# Designing a minibinder, one change at a time

Our target is a bacterial KANL3/Tex30 alpha/beta hydrolase-like domain-containing protein.

Here is the target sequence: MVFFGFPLHPPNRPGTKRADHLARVTMPMLFLQGTRDALADLKLLRPLCAKLGSRATLHIIETADHSFHGLKRSGRSDAEVLRELAETAASWAEGIEGIQSKIVLQ

And here is the 79-residue minibinder we start from: GHYHMYNLRRRGRPVAQVPASTRPPVPPTPRQVRLASLVARRLRRRGDSAARARRIRDRALEIARRAGDNGDFFSLKID

The predicted pose of the binder on its target:
Amino acid sequence: MVFFGFPLHPPNRPGTKRADHLARVTMPMLFLQGTRDALADLKLLRPLCAKLGSRATLHIIETADHSFHGLKRSGRSDAEVLRELAETAASWAEGIEGIQSKIVLQ
Amino acid sequence: GHYHMYNLRRRGRPVAQVPASTRPPVPPTPRQVRLASLVARRLRRRGDSAARARRIRDRALEIARRAGDNGDFFSLKID
Repeated sequence: MVFFGFPLHPPNRPGTKRADHLARVTMPMLFLQGTRDALADLKLLRPLCAKLGSRATLHIIETADHSFHGLKRSGRSDAEVLRELAETAASWAEGIEGIQSKIVLQ
Repeated sequence: GHYHMYNLRRRGRPVAQVPASTRPPVPPTPRQVRLASLVARRLRRRGDSAARARRIRDRALEIARRAGDNGDFFSLKID
């Protein structure tokens, strides 16, 4: 399961209620999240991902907002950010296949 | 490589479908389409067929149409 900007809360209304159902998700999860995402305060999202344990991987995109637009001073174009997101998701998926294969080979 | 949507179609039945009935579908944004296509291209480079990669992209975009007030949020279930 890959989330491109998980909407943890409304803008300017921090909270974690929208993530309550994630405790019942048993499959691996990847969170792709910008540091300027107004829908997910990282001070809330980081501990939440840590509490989910090895099921959750958090990948931070510096300066990115909810639409994955970075700040101009970051030196990365919008296309470069999108390629990072796609490459990160594909590489993470490859790692999950390796884990699933080990589990099956009891 | 497996890919799946957050609709839980990997199991053949959705289990968390109730919120989708509260809102009209919206078309995916150009950024969502581009990102889903880039993911599919990366997966194809790992030996997946072009047809399978396109089906995974199209399923992702179908579910993203239900996302609602979440801006450019969408999810991919990789199966």

Every structure and binding outcome we discuss is a computed prediction, not a laboratory measurement.

## 1. L35V

We begin with L35V, which is predicted to bind worse than the starting design, our first reference. Leu35, on the binder's second helix, rests against the target's Phe4, Leu85 and Ala86, spanning a strand and a helix. The mutant cannot be placed reliably on the target, so we can only infer that valine is too short for this hydrophobic patch. We keep leucine.

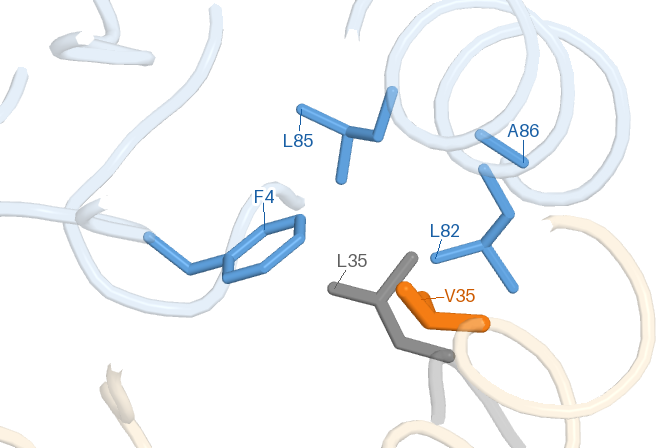
L35V, with the old side chain in gray, the new one in orange, and target residues Phe4, Leu82, Leu85 and Ala86 in blue. Throughout, dashed lines are the polar contacts of just the one model drawn; a bond that most other predictions lack is treated as absent in the text.

## 2. K77V

Next comes K77V, and it is predicted to bind better. Lys77, in the loop after the binder's strand, lies against the target's Met1, which valine only grazes. The binder shifts: its Gly71 takes over from Asn70 in a backbone hydrogen bond to target His66, and its Asp72 lets go of target Ser67. Perhaps a compact side chain helps this stretch settle. This mutant becomes the reference.

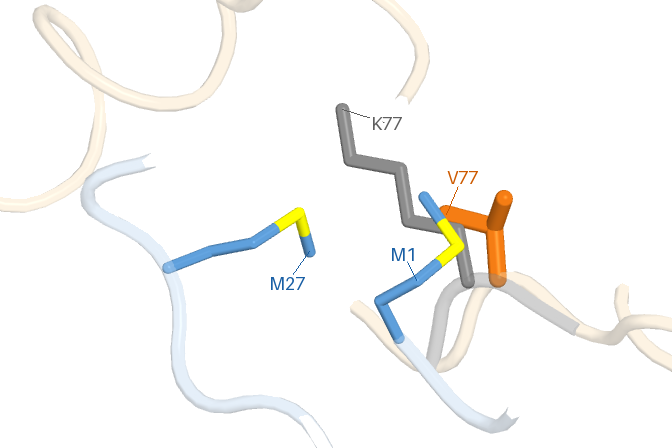
K77V beside target residues Met1 and Met27.

## 3. V39H

With V39H, the design is predicted to bind far worse. Val39, on the binder's second helix, meets the target's Ala86, and with histidine there we get no trustworthy arrangement of the complex. A larger, polar ring probably fits poorly where the helices come together. Valine stays.

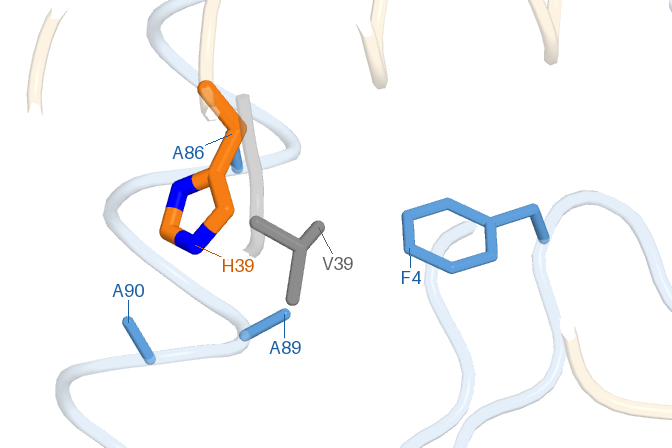
V39H laid onto the reference's pose, with target Phe4, Ala86, Ala89 and Ala90.

## 4. F73W

On the binder's strand, F73W is predicted to bind about as well as the reference. Phe73 leans on the target's Phe4, whereas tryptophan, in a shifted complex, just brushes that residue and target His66. The bigger ring seems to find nothing more to grip, and we leave it behind.

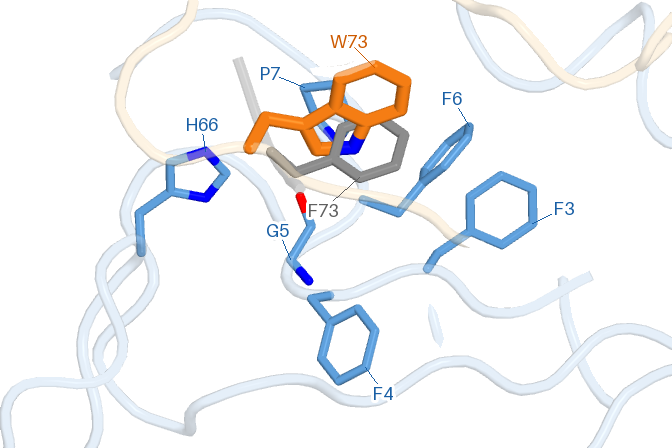
F73W with target residues Phe3 through Pro7 and His66.

## 5. R31H

Now take R31H, a mutant predicted to bind worse. Arg31, on the binder's second helix, hydrogen-bonds to the target's backbone at Ser67 and Phe68, touches its His69 and Leu82, and forms a salt bridge with its Asp78. Histidine keeps the hydrogen bonds but loses the bridge, and the binder's Leu35 slides from target Ala86 toward Leu82. Either the missing charge or the fit of the ring could be responsible, and this mutant alone cannot separate them. We keep arginine.

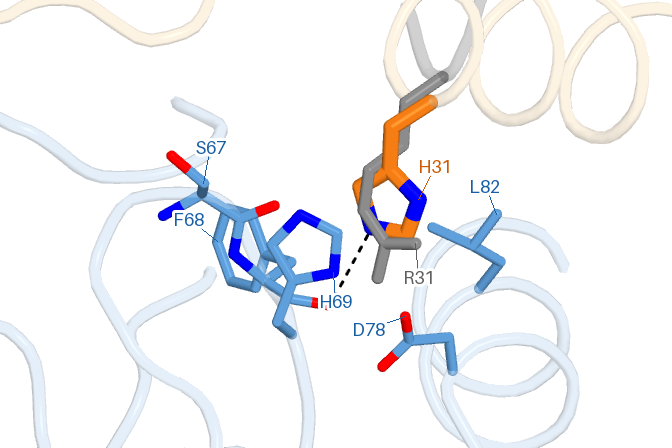
R31H among target Ser67, Phe68, His69, Asp78 and Leu82.

## 6. L43E

L43E is predicted to bind far worse. Farther along the same binder helix, Leu43 covers the target's Ala90. The mutant gives no dependable structure to inspect, but the likely problem is a carboxylate forced to shed water against a nonpolar surface. The reference stands.

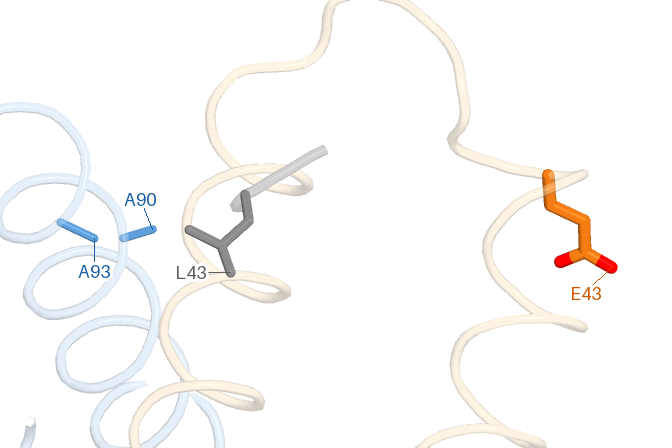
L43E laid onto the reference's pose, near target Ala90 and Ala93.

## 7. R34M

For R34M, predicted binding is essentially unchanged. Arg34 reaches from the binder's second helix to the target's Leu82, and methionine does the same. That suggests the contact uses the long nonpolar stem of the side chain and has little need of its charge. We do not adopt the change.

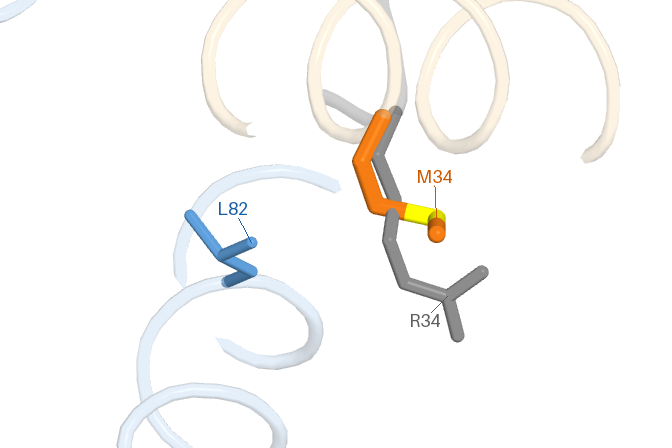
R34M next to target Leu82.

## 8. A16D

A16D leaves predicted binding about where it was. In this binder loop, neither alanine nor aspartate makes lasting contact with the target. The modelled complex shifts, but the new charge is probably too far from the interface to matter. Alanine remains.

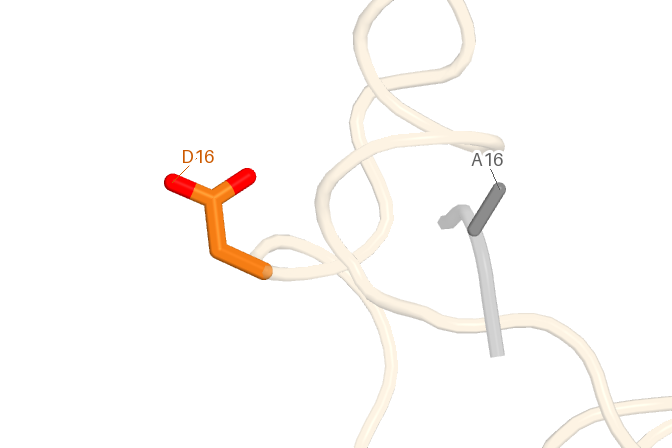
A16D, with the old binder laid onto the new pose and no target residue close enough to draw.

## 9. L38R

When we make L38R, the mutant is predicted to bind worse. Leu38, on the binder's second helix, sits against the target's Leu82. Arginine keeps that contact and reaches target Ala86, but it also brings a positive charge close to target Arg83. The binder moves, and its Arg34 and Leu35 come off target Leu82 and Ala86, respectively. Repulsion and disturbed packing may both contribute, and we stay with leucine.

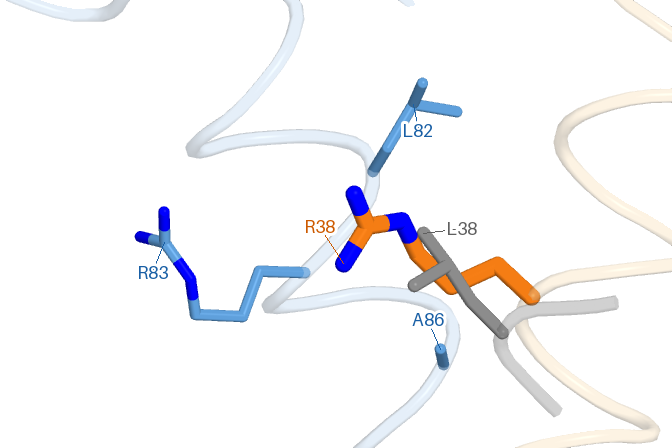
L38R with target Leu82, Arg83 and Ala86.

## 10. L35A

L35A is predicted to bind far worse than the reference. We cannot say with any confidence how this mutant sits, but a methyl group is unlikely to replace leucine against the target's Phe4, Leu85 and Ala86. Notice the order in the predictions: leucine, then valine, then alanine. Hydrophobic reach appears to matter here, and the binder keeps Leu35.

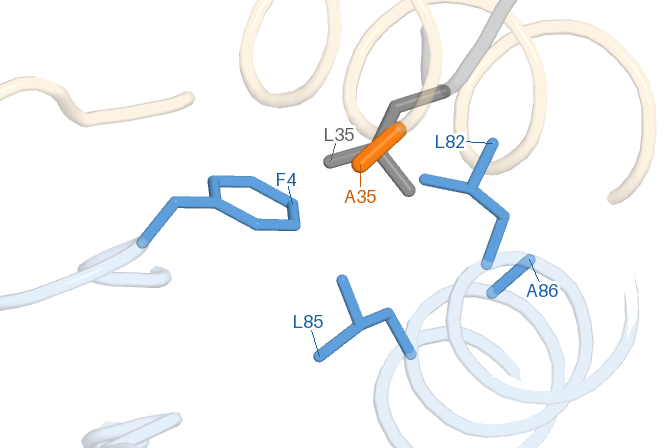
L35A facing target Phe4, Leu82, Leu85 and Ala86.

## 11. R31N

R31N is predicted to bind about the same as the reference. Of arginine's contacts, asparagine retains only the hydrogen bond to the target's Ser67 backbone. The binder resettles, with its Asn70 meeting target Pro7 and replacing Gly71 at target His66, and its Asp72 bonding to target Ser67. These gains may compensate. Since asparagine also lacks the salt bridge, that loss alone cannot explain the histidine result. We carry on with arginine.

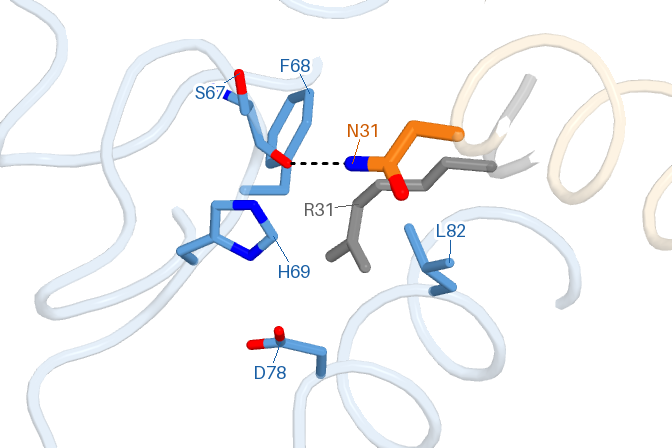
R31N among target Ser67, Phe68, His69, Asp78 and Leu82.

## 12. Y6F

Y6F makes no real difference to predicted binding. Neither ring, on the binder's first helix, stays in touch with the target. Elsewhere, the binder's Asp72 gains a hydrogen bond to target Ser67 while its Gly71 loses one to target His66, possibly an even trade. Tyrosine stays.

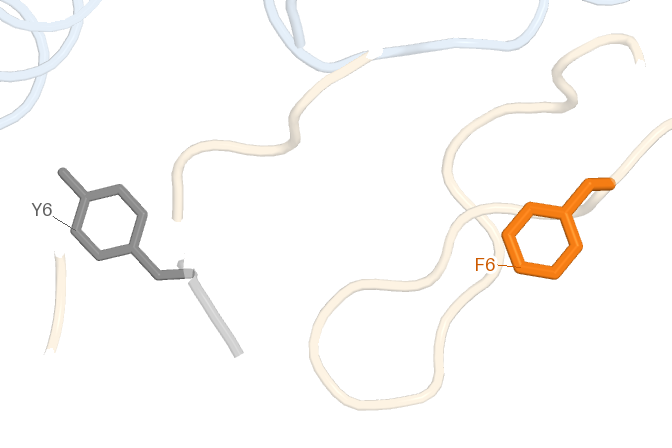
Y6F, with the old binder laid onto the new pose and no target residue within drawing range.

## 13. V77M

The prediction for V77M is worse binding. Where the binder's Val77 skims the target's Met1, methionine lies against both Met1 and Met27. But the complex shifts, the binder's Gly71 loses its bond to target His66, and its Arg31 sits less snugly on target Asp78. Valine now beats both lysine and methionine, so a short, branched side chain may suit the end of this strand. We keep it.

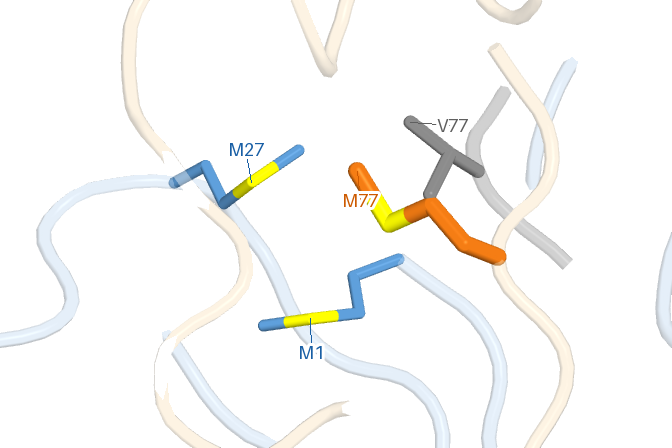
V77M beside target Met1 and Met27.

## 14. R42A

R42A gives a mutant that is predicted to bind better. Arg42, on the binder's second helix, stretches across the target's Ala86, Glu87 and Ala90 and forms a salt bridge with Glu87. Alanine touches only Glu87, and the binder's Arg45 picks up the bridge. A plausible reading is that we remove bulk between the helices while preserving the charge pairing. R42A joins K77V in the reference.

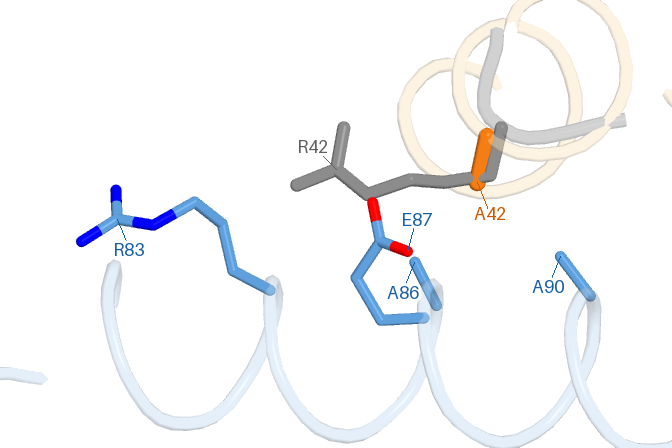
R42A opposite target Arg83, Ala86, Glu87 and Ala90.

## 15. L38I

Then we have L38I, which is predicted to bind worse. The binder's Leu38 now contacts the target's Leu82 and Arg83, and isoleucine trades these for Ala86. As the binder shifts, its Gly71 and Phe73 lose backbone hydrogen bonds to target His66 and Phe4, respectively, and its Asp72 leaves target Pro7. With both arginine and isoleucine falling short, leucine's particular shape seems important, and it stays.

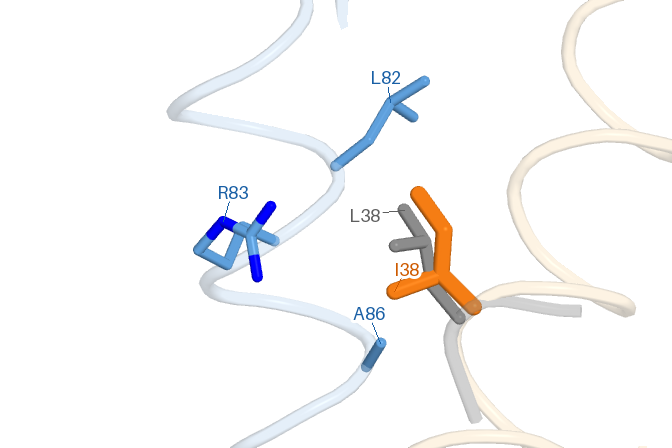
L38I with target Leu82, Arg83 and Ala86.

## 16. F74L

With F74L, the design is predicted to bind far better. On the binder's strand, both residues make a backbone-to-backbone hydrogen bond with the target's Phe4 and nestle against it. The binder shifts, but the contacts do not explain the size of the gain. A smaller, more flexible side chain might let the strands pair more comfortably. We carry F74L into the reference.

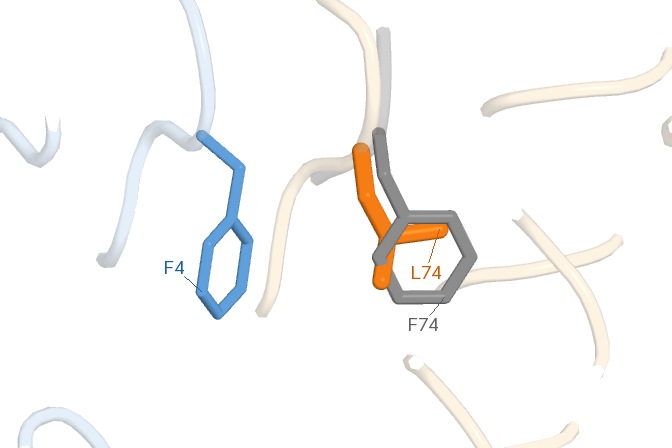
F74L alongside target Phe4.

## 17. R34M

Made on this reference, R34M is predicted to bind about equally well. The binder's Arg34 now lies near the like-charged target Arg83 as well as touching target Leu82. Methionine removes that proximity of charges and keeps the contact, so any repulsion here is presumably mild. The reference is unchanged.

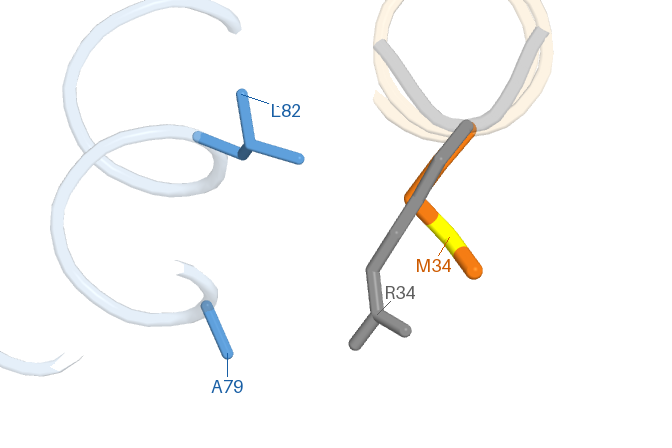
R34M near target Ala79 and Leu82.

## 18. D72T

D72T comes out roughly level in predicted binding. Asp72, in the loop before the binder's strand, rests on the target's Pro7. Threonine makes only glancing contact along target Phe4 through Pro7 and His66, and the binder's Arg46 loses its close fit against target Glu94. Neither difference appears decisive, and we keep aspartate.

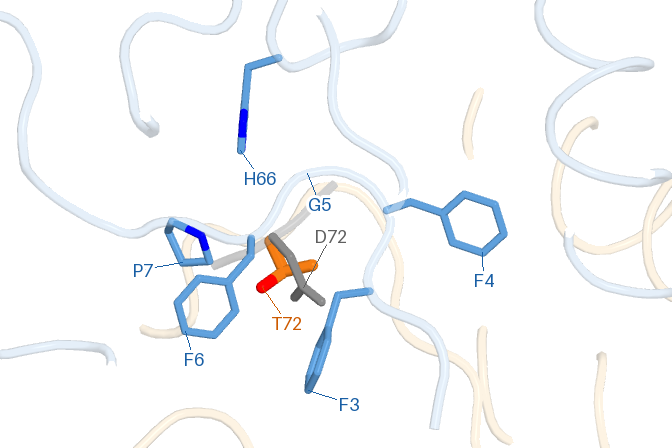
D72T with target Phe3 through Pro7 and His66.

## 19. H2F

H2F is predicted to bind about as well as the reference. His2, on the binder's first helix, has no persistent partner, whereas phenylalanine reaches the target's Pro7 and Arg18. Added contact here apparently counts for little, and the change is not kept.

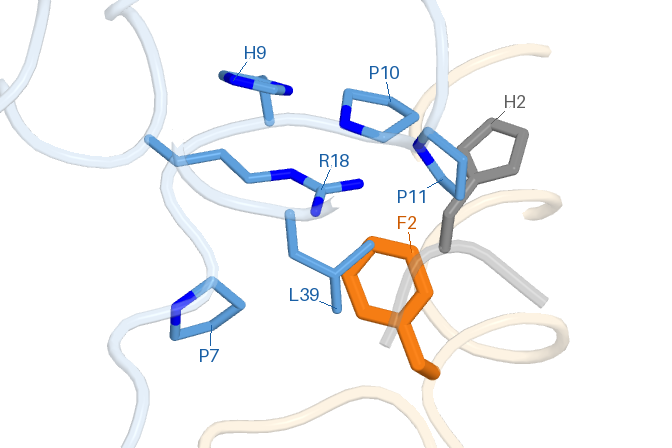
H2F, with the old binder laid onto the new pose, near target residues including Pro7, Pro11 and Arg18.

## What this target wants from a binder

Our best design is K77V/R42A/F74L. It is predicted to bind far better than the start, and its interface is modelled with confidence.

Here is its sequence: GHYHMYNLRRRGRPVAQVPASTRPPVPPTPRQVRLASLVARALRRRGDSAARARRIRDRALEIARRAGDNGDFLSLVID

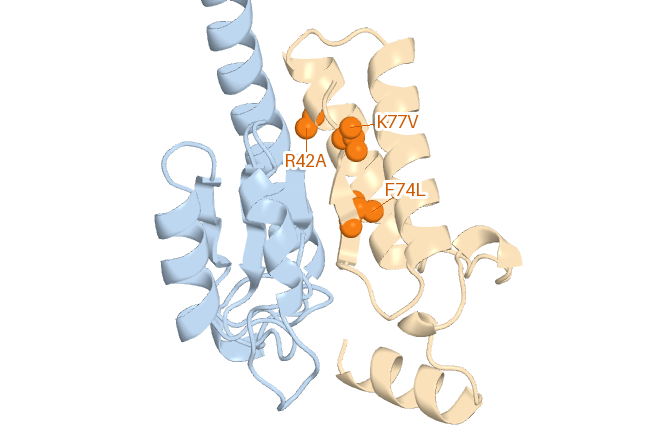
The whole final complex, with the target in pale blue, the binder in pale orange, and the side chains changed by K77V/R42A/F74L as orange spheres.

So what should you take away? First, the predictions favor a helix with a well-fitted hydrophobic face. The binder's Leu35 reaches target Phe4, Leu85 and Ala86, its Leu38 meets target Leu82 and Arg83, and its Val39 and Leu43 cover target Ala86 and Ala90. Alanine is preferred to arginine at binder position 42, at least with Arg45 available to pair with target Glu87.

Second, they favor a strand that pairs with the target's own. The binder's Phe73 and Leu74 bond to the backbone of target Phe4, and its Leu76 to that of target Val2. Leucine in place of phenylalanine at 74 brings the largest predicted gain, and compact valine is the best of the residues tried at 77.

Third, the favored design places arginines around this core: binder Arg31, Arg45, Arg46 and Arg52 form salt bridges along the target's acidic Asp78, Glu87, Glu94 and Glu97. Be careful with that observation, because of these only Arg31 is tested, and asparagine does about as well there. The changes tried at binder positions 2, 6, 16, 34, 72 and 73 also make little difference.

Finally, the predictions argue against shortening the binder's Leu35, putting histidine at 31 or 39, placing glutamate at 43, swapping Leu38 for arginine or isoleucine, and using a long side chain at 77. Throughout, they seem to reward how well a side chain fits more than how much of the target it touches.